# A nanobody against the periplasmic mercury ion-binding protein

The site on this Pseudomonadota protein is mostly loop, rich in proline, glycine and serine, with charged residues scattered among them. The chemical problem is to hold a surface that offers much backbone and few large nonpolar side chains.

Target sequence: MKKLFAALALAAVAPAWAAMQTVTLSVPGMTCETCPITVKHALSKVDGVSKTEVSFEKRQAVVTFDDAKTSVQKLIKATEDAGYPSSVKH

Starting nanobody: EVQVVESGGGLVQPGGSLRLSCAASGFTFSFSRIFVGWYRQAPGNQHERVAIISTSGRTFYPDSVKGRFTISRDNAKNTGYLQMNSLKSEDTAVYYCAAFVPGDEIKEYWGQGTQVTVSS

Structure prediction before any mutation:
């Protein structure tokens, strides 16, 4: 874990072979207590996702992923393909 | 103003059927661009999603209604439907239609709800 988060300290500035990124997705359709289970499952199946934290109260998913294996667009598609349209929260 | 309005609720005996409708209006984009969902809430209970249909027509259901409920859409009529078969007393709830519009920022629109009561 520390080595992956230290990728910035390893000068992942130039090439990003294993750069871990974090994004927050707004998922407004998560209006039920069991809704986050489906969203977390859909995101966790995406190759390159290492952590998914879903908040029912905020209707958000915080996703940590390897940007060499996947992208924010693929994460949004994964939630849409599970029936939970989403967008990046800024 | 975008609106969604439910209809078709009522009283039905166990084992019976109802068809709910969700009429959408007031939007400046095609209805085919939205996800349509049905949610329910009984008094004192949590909100539950019982069906959603994607823009491509893929459908999703929880185990509690799978095989009994069918969501569909008619994009030409700007309407979503929920066919509810083999109704049980535990299906008694207010049913809400929701529309979700994908984009840079997801937009959500909710109806006022329609009561479904399953009682002998």
């Amino acid at each position: 874990m520390k080595k992956l988060f230290a990728a910035l300290a390893l000068a992942a500035v130039a090439p990003a072979w294993a750069a871990m990124q974090t994004v927050t997705l707004s998922v407004p359709g998560m209006t039920c207590e069991t809704c986050p289970i489906t969203v977390k499952h859909a995101l966790s199946k995406v190759d390159g996702v290492s952590k998914t934290e879903v908040s029912f109260e905020k209707r958000q998913a915080v996703v940590t992923f390897d940007d060499a294996k996947t992208s924010v667009q693929k994460l949004i598609k994964a939630t849409e393909d599970a029936g939970y349209p989403s967008s990046v929260k800024h | 103003e975008v609106q969604v309005v439910e209809s078709g609720g009522g009283l039905v005996q166990p084992g019976g059927s109802l068809r709910l409708s969700c009429a959408a209006s007031g939007f400046t984009f095609s209805f085919s661009r939205i996800f349509v969902g049905w949610y329910r809430q009984a008094p004192g209970n949590q909100h539950e999603r019982v069906a959603i249909i994607s823009t491509s027509g893929r459908t999703f259901y929880p185990d509690s209604v799978k095989g009994r409920f069918t969501i569909s859409r008619d994009n030409a009529k700007n309407t979503g439907y929920l066919q509810m078969n083999s109704l049980k007393s535990e299906d008694t709830a207010v049913y809400y239609c929701a529309a979700f519009v994908p984009g840079d920022e997801i937009k959500e629109y909710w109806g006022q709800g329609t009561q479904v009561t399953v009682s002998s």

Every structure and outcome here is a computed prediction, and none has been confirmed by experiment. Residues are numbered sequentially along each chain, not by an antibody scheme. Each candidate is made from, and compared with, the best design so far, called the incumbent.

## CDR1 and CDR3 around the target's prolines

The predicted binding call for F35I/G103N is a large loss. In the starting binder, F35 of CDR1 rests on target E80 and P85, while G103 of CDR3 grazes target S87. The candidate has no reliable pose, so contacts cannot say which mutation is responsible.

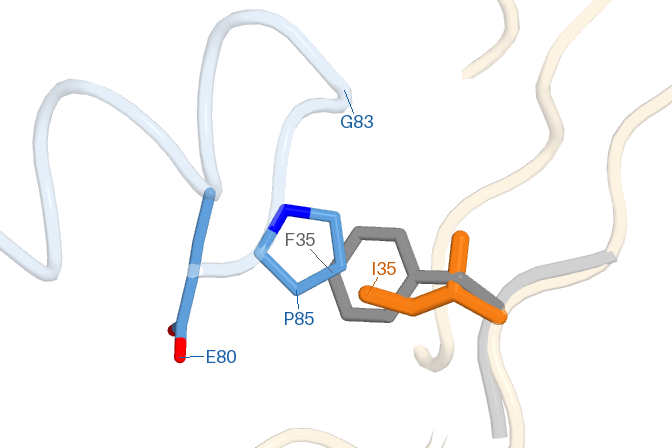
F35I overlaid on the earlier pose near target E80, G83 and P85, with the old side chain gray, the new one orange and target residues blue. Here and below, any dashes link polar atoms that lie close in one sampled model; the text follows the consensus of the predictions, so the two can differ.

F35W/G103A leaves the binder's modelled hold on the target tighter, and this candidate becomes the incumbent. W35 keeps the contacts with target E80 and P85 and adds G83, plausibly because the broader indole covers the exposed glycine backbone. Binder A103 makes no steady contact, and binder E105 gains a salt bridge to target K89. This pair alone does not separate the two mutations.

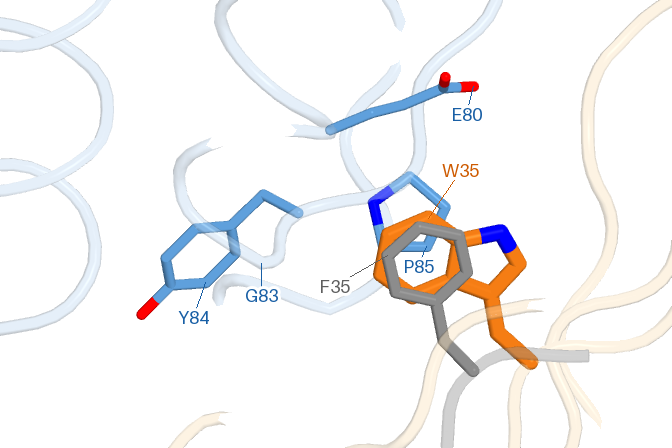
F35W beside target E80, G83, Y84 and P85.

Predicted binding under E108A is improved, and the mutation is carried forward. Binder E108 in CDR3 lies against target P28 and forms a salt bridge with target R59, whereas alanine only brushes P28. Binder Y39 trades its hydrogen bond to the target G29 backbone for contact with T31, and binder I52 leaves target G83. The ion pair may not repay the cost of stripping water from a carboxylate beside proline.

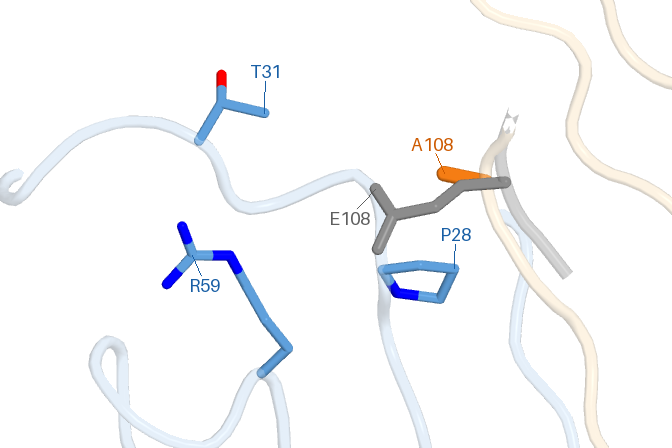
E108A with target P28, T31 and R59.

## CDR3 along the target's C-terminal stretch

For E105I/I106V, the computed call is a loss. Binder E105 has a hydrogen bond to target S26 and a salt bridge to K89; isoleucine touches K89 but can form neither. Binder V106 keeps its backbone hydrogen bond to target S87 but falls short of P85. Either change could contribute.

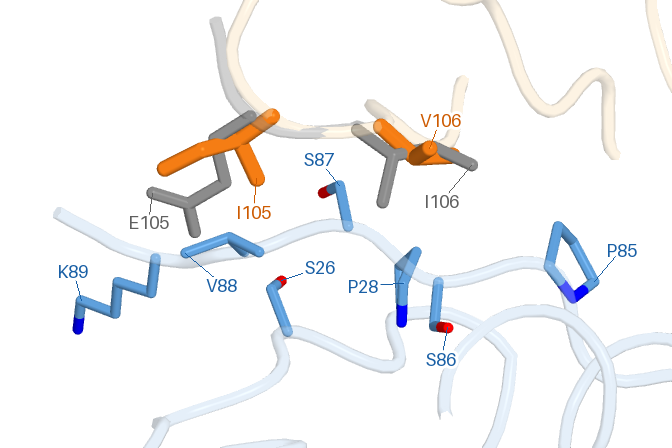
E105I/I106V among target S26, P28, P85, S87 and K89.

D104T/I106V leaves the predicted hold about as it was, so the incumbent stays. Binder T104, like the aspartate, only skims target S87, V88 and H90, and V106 again gives up target P85. Valine thus seems tolerable, which points to E105I as the likelier cause of the previous loss.

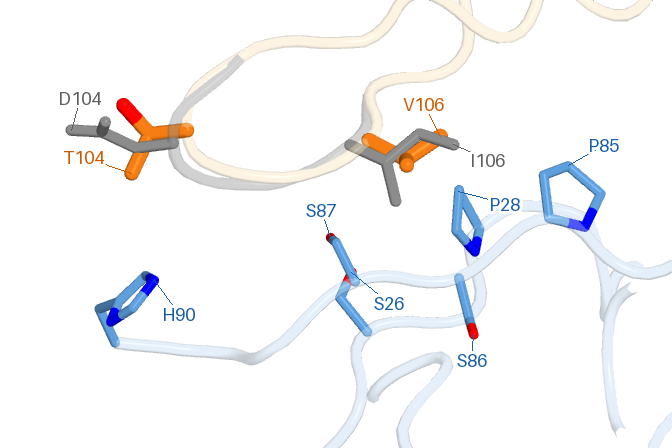
D104T/I106V near target P28, P85, S87 and H90.

Modelled binding under I106L is impaired. Leucine retains target P28, P85 and S86 and the backbone hydrogen bond to S87, but no longer nestles against that serine. Since valine keeps this contact, a side chain branched at the beta carbon may fit the stretch better.

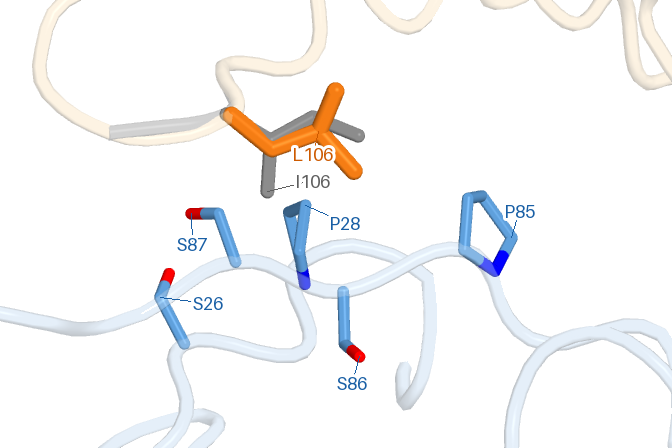
I106L with target S26, P28, P85, S86 and S87.

## Positions across the three CDRs

The predicted call for F60K/A108W is a large loss. The incumbent's F60, in CDR2, covers target D81, A82 and G83, and its A108 sits lightly by target P28. No dependable pose emerges for the candidate. Removing the ring and crowding the proline are both possible causes.

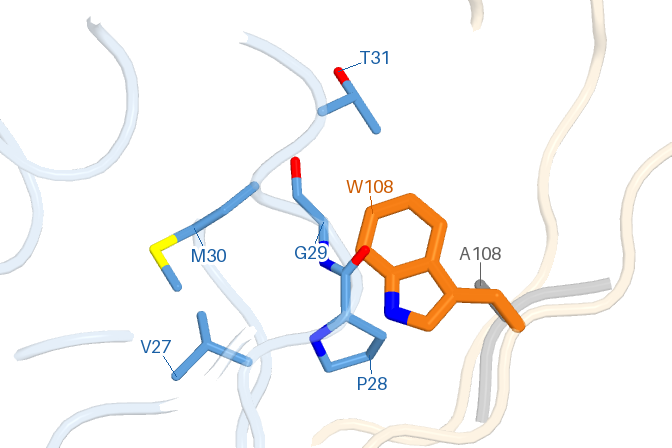
A108W overlaid on the earlier pose beside target V27 through T31.

W35F leaves the computed hold far looser. Phenylalanine still meets target E80 and P85 but loses G83, which binder R49 and I52 now lean against. Because A103 stays in place, this reversal isolates position 35 and supports tryptophan as the source of the earlier gain.

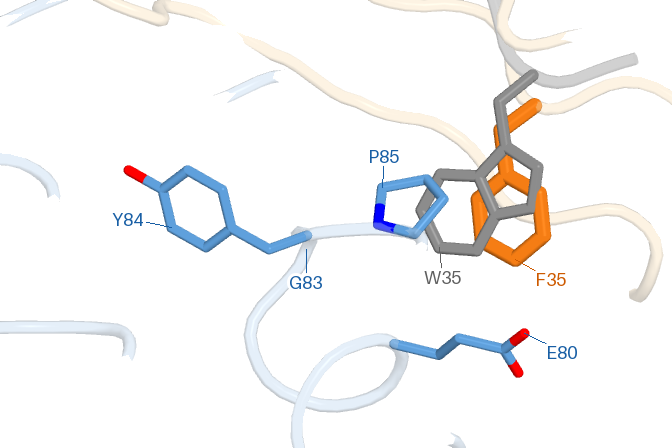
W35F beside target E80, G83, Y84 and P85.

Under A103G/D104Y, binding is predicted to improve, and both mutations enter the incumbent. Binder position 103 has no lasting contact either way, while Y104 settles against target H90, which the aspartate only grazed. Framework residues Y39 and H47 gain hydrogen bonds to the target's G29 backbone and T31, respectively. An aromatic ring against histidine is a plausible reason, though glycine's flexibility may also help.

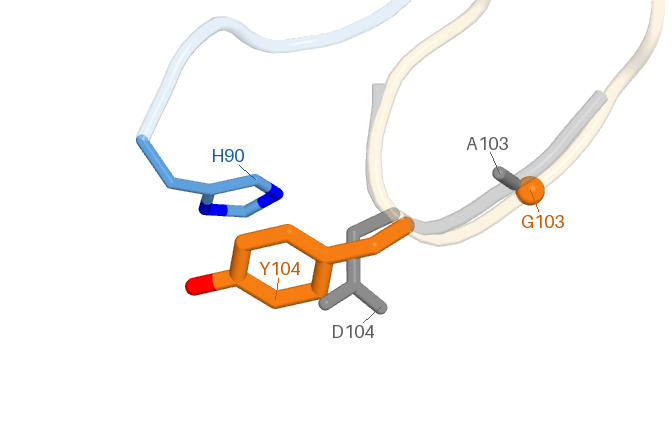
A103G/D104Y with target H90.

The modelled call for F100Y is a loss. Either ring at this CDR3 position contacts target P28, G29 and P85, but the hydrogen bonds just gained by binder Y39 and H47 disappear, as does the contact of binder I52 with target G83. The added hydroxyl may sit poorly between the prolines and nudge the interface.

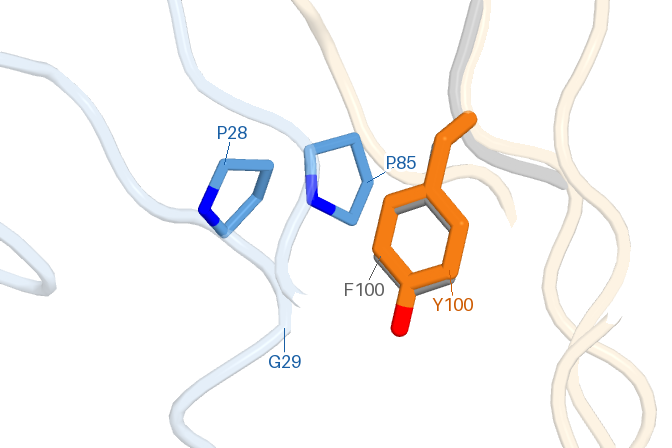
F100Y among target P28, G29 and P85.

W35D leaves the expected hold far looser. The binder's indole spans target E80, G83 and P85, whereas the aspartate candidate cannot be placed with confidence. A short acid would presumably cover little of this patch and repel E80.

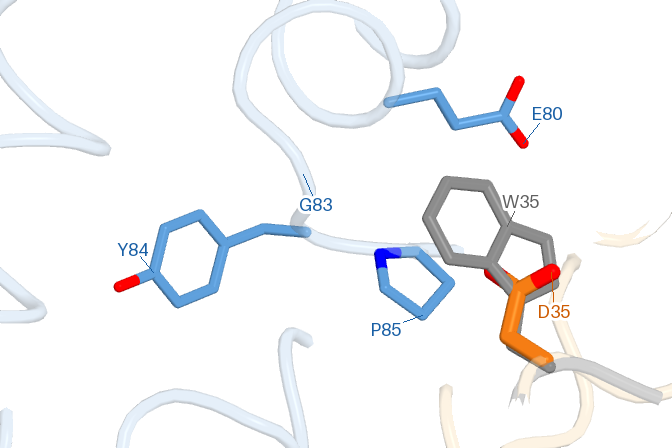
W35D overlaid on the earlier pose near target E80, G83, Y84 and P85.

## CDR3 beside target K89

Computed binding under E105G is impaired. The binder's glutamate lies along target K89 and pairs with its charge, while glycine merely brushes target S87. This salt bridge, unlike the one from position 108, appears to be worth keeping.

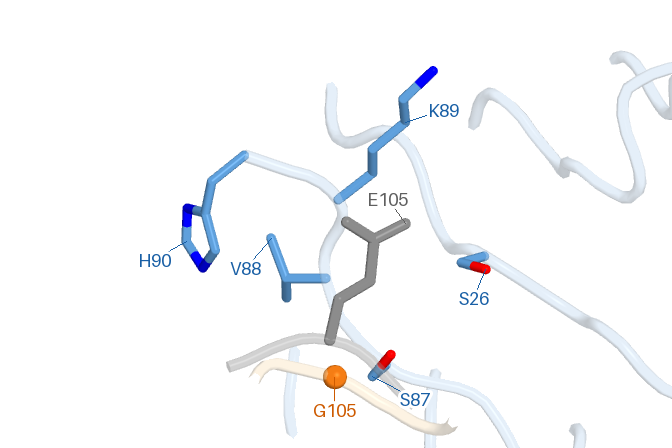
E105G near target S26, S87 and K89.

For E105Y, the predicted call is a large loss. Tyrosine also gives up target K89 and makes only glancing contact with S26, S87 and V88. It probably combines the missing charge with bulk that finds nowhere to settle.

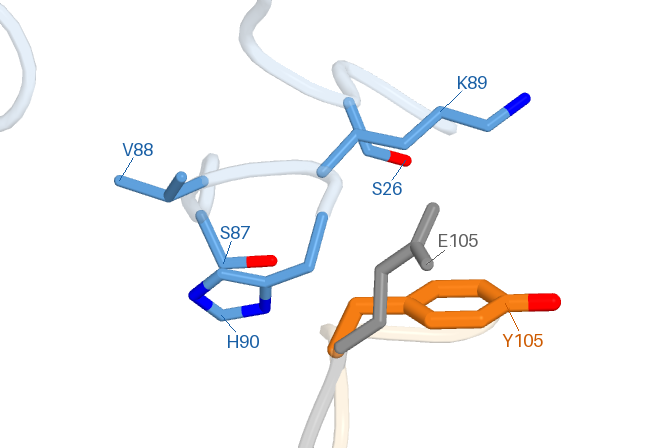
E105Y near target S26, S87, V88 and K89.

## The target's helix end and the P28 loop

F60T leaves the modelled hold looser. The binder's phenyl ring lies across target D81, A82 and G83, where a helix ends, but threonine scarcely reaches the latter two. Binder R49 gains a hydrogen bond to the target A82 backbone, apparently too little to replace the ring's coverage.

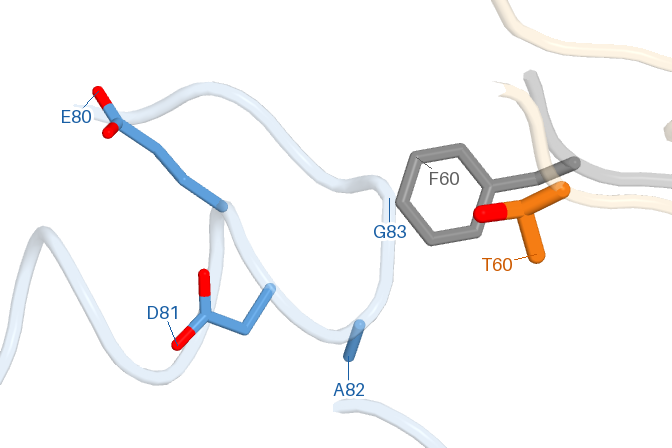
F60T with target E80, D81, A82 and G83.

Predicted binding under R58L/A108E is greatly impaired. Binder R58 in CDR2 forms a salt bridge with target D81, and leucine finds no steady partner. Binder E108 regains target P28 and the bridge to R59, while binder H47 loses contacts with target T31. Glutamate has already fared worse than alanine here, so the share due to R58L is unknown.

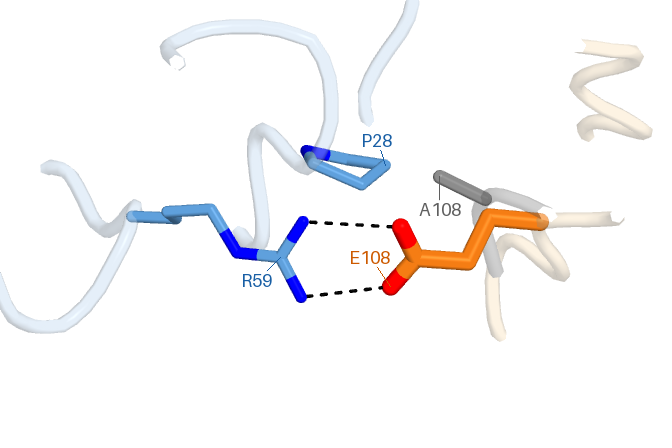
A108E with target P28 and R59.

The computed call for A108V is a loss. Valine makes fuller contact with target P28 than alanine does, yet binder H47 loses a hydrogen bond to target T31. With an uncharged residue also doing worse, size seems to matter at this position.

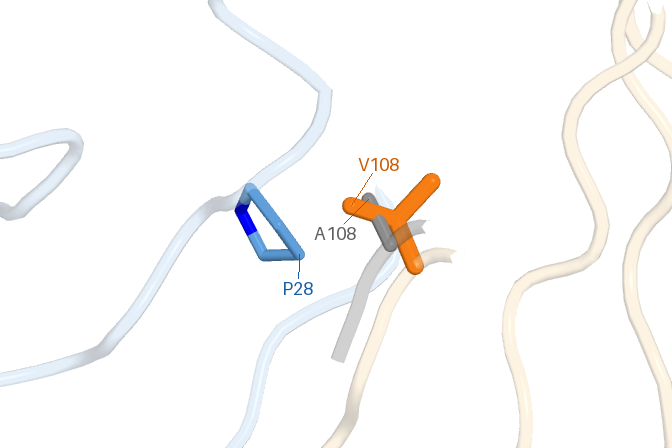
A108V beside target P28.

F60L leaves the predicted hold looser. Leucine keeps target A82 but loses D81 and G83. Nonpolar character alone seems insufficient, and a flat ring probably matches this shallow surface better.

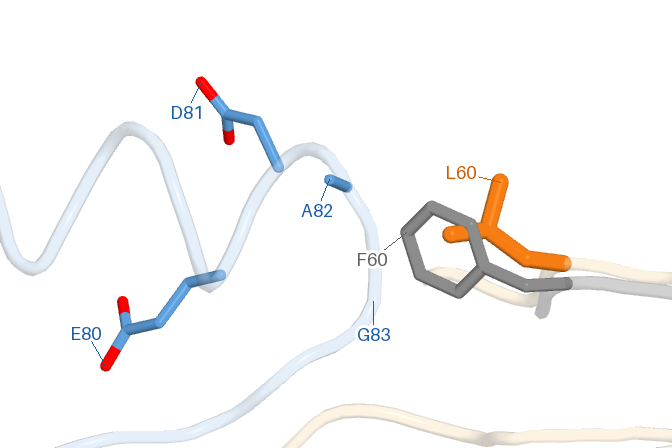
F60L with target E80, D81, A82 and G83.

Modelled binding under W35Y/F60L is greatly impaired. Binder Y35 keeps target E80 and P85 and adds a hydrogen bond to E80, but loses G83, while L60 again reaches only target A82. The drop exceeds that of F60L alone, suggesting that the new bond does not replace the indole's coverage.

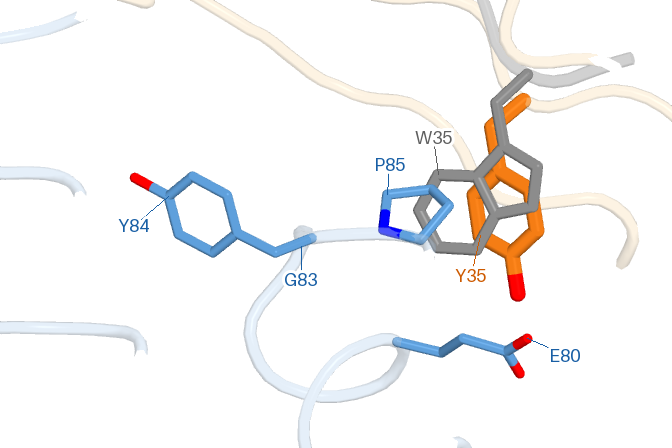
W35Y beside target E80, G83, Y84 and P85.

The predicted call for W35K/I52N is a large loss. In the incumbent, both W35 and I52 of CDR2 touch target G83. The candidate yields no trustworthy pose, so nothing shows lysine pairing with target E80, and the effects of the two polar replacements cannot be separated.

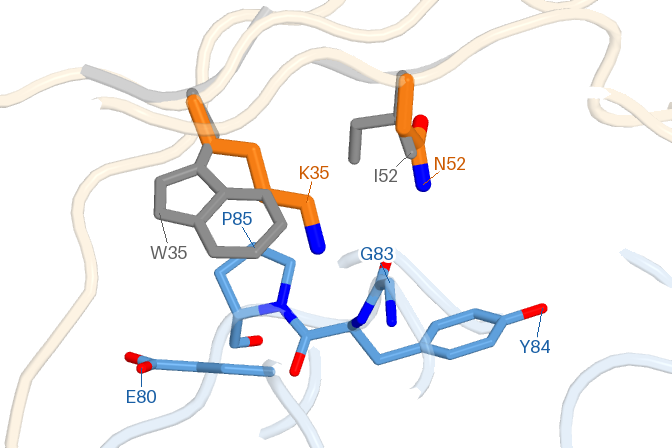
W35K/I52N overlaid on the earlier pose near target E80, G83, Y84 and P85.

## The whole interface

The best design is the incumbent established by A103G/D104Y. It differs from the start by F35W/D104Y/E108A, has a confidently modelled interface, and is predicted to bind far better.

Its sequence: EVQVVESGGGLVQPGGSLRLSCAASGFTFSFSRIWVGWYRQAPGNQHERVAIISTSGRTFYPDSVKGRFTISRDNAKNTGYLQMNSLKSEDTAVYYCAAFVPGYEIKAYWGQGTQVTVSS

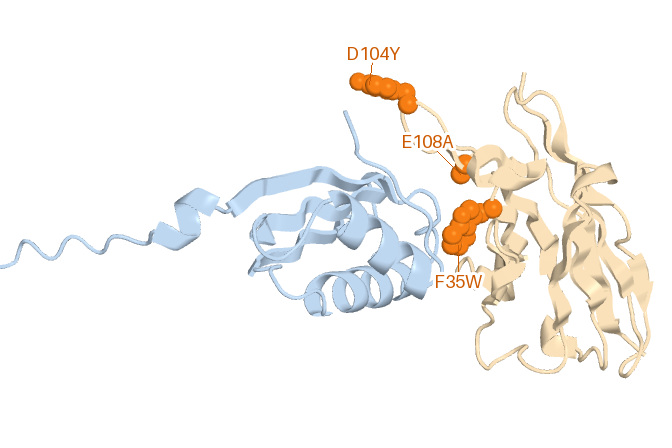
The final complex, with the target pale blue, the binder pale orange and side chains that differ from the start as orange spheres.

The predictions favor broad rings over the target's proline and glycine surfaces: binder W35 on target E80, G83 and P85, binder F60 on the helix end, and binder F100 between target P28 and P85. Along CDR3 they favor a beta-branched residue at 106, glutamate at 105 for target K89, and a small alanine at 108. Binder Y104 against target H90 is favored too, though tested only together with G103. Framework residues Y39, H47 and R49 supply hydrogen bonds to the target's backbone.

The predictions argue against smaller or charged residues at binder positions 35 and 60, a hydroxyl at 100, loss of the acid at 105, leucine at 106 and added bulk at 108. An extra salt bridge or hydrogen bond is no guarantee of stronger predicted binding here, especially when it comes with less aromatic coverage.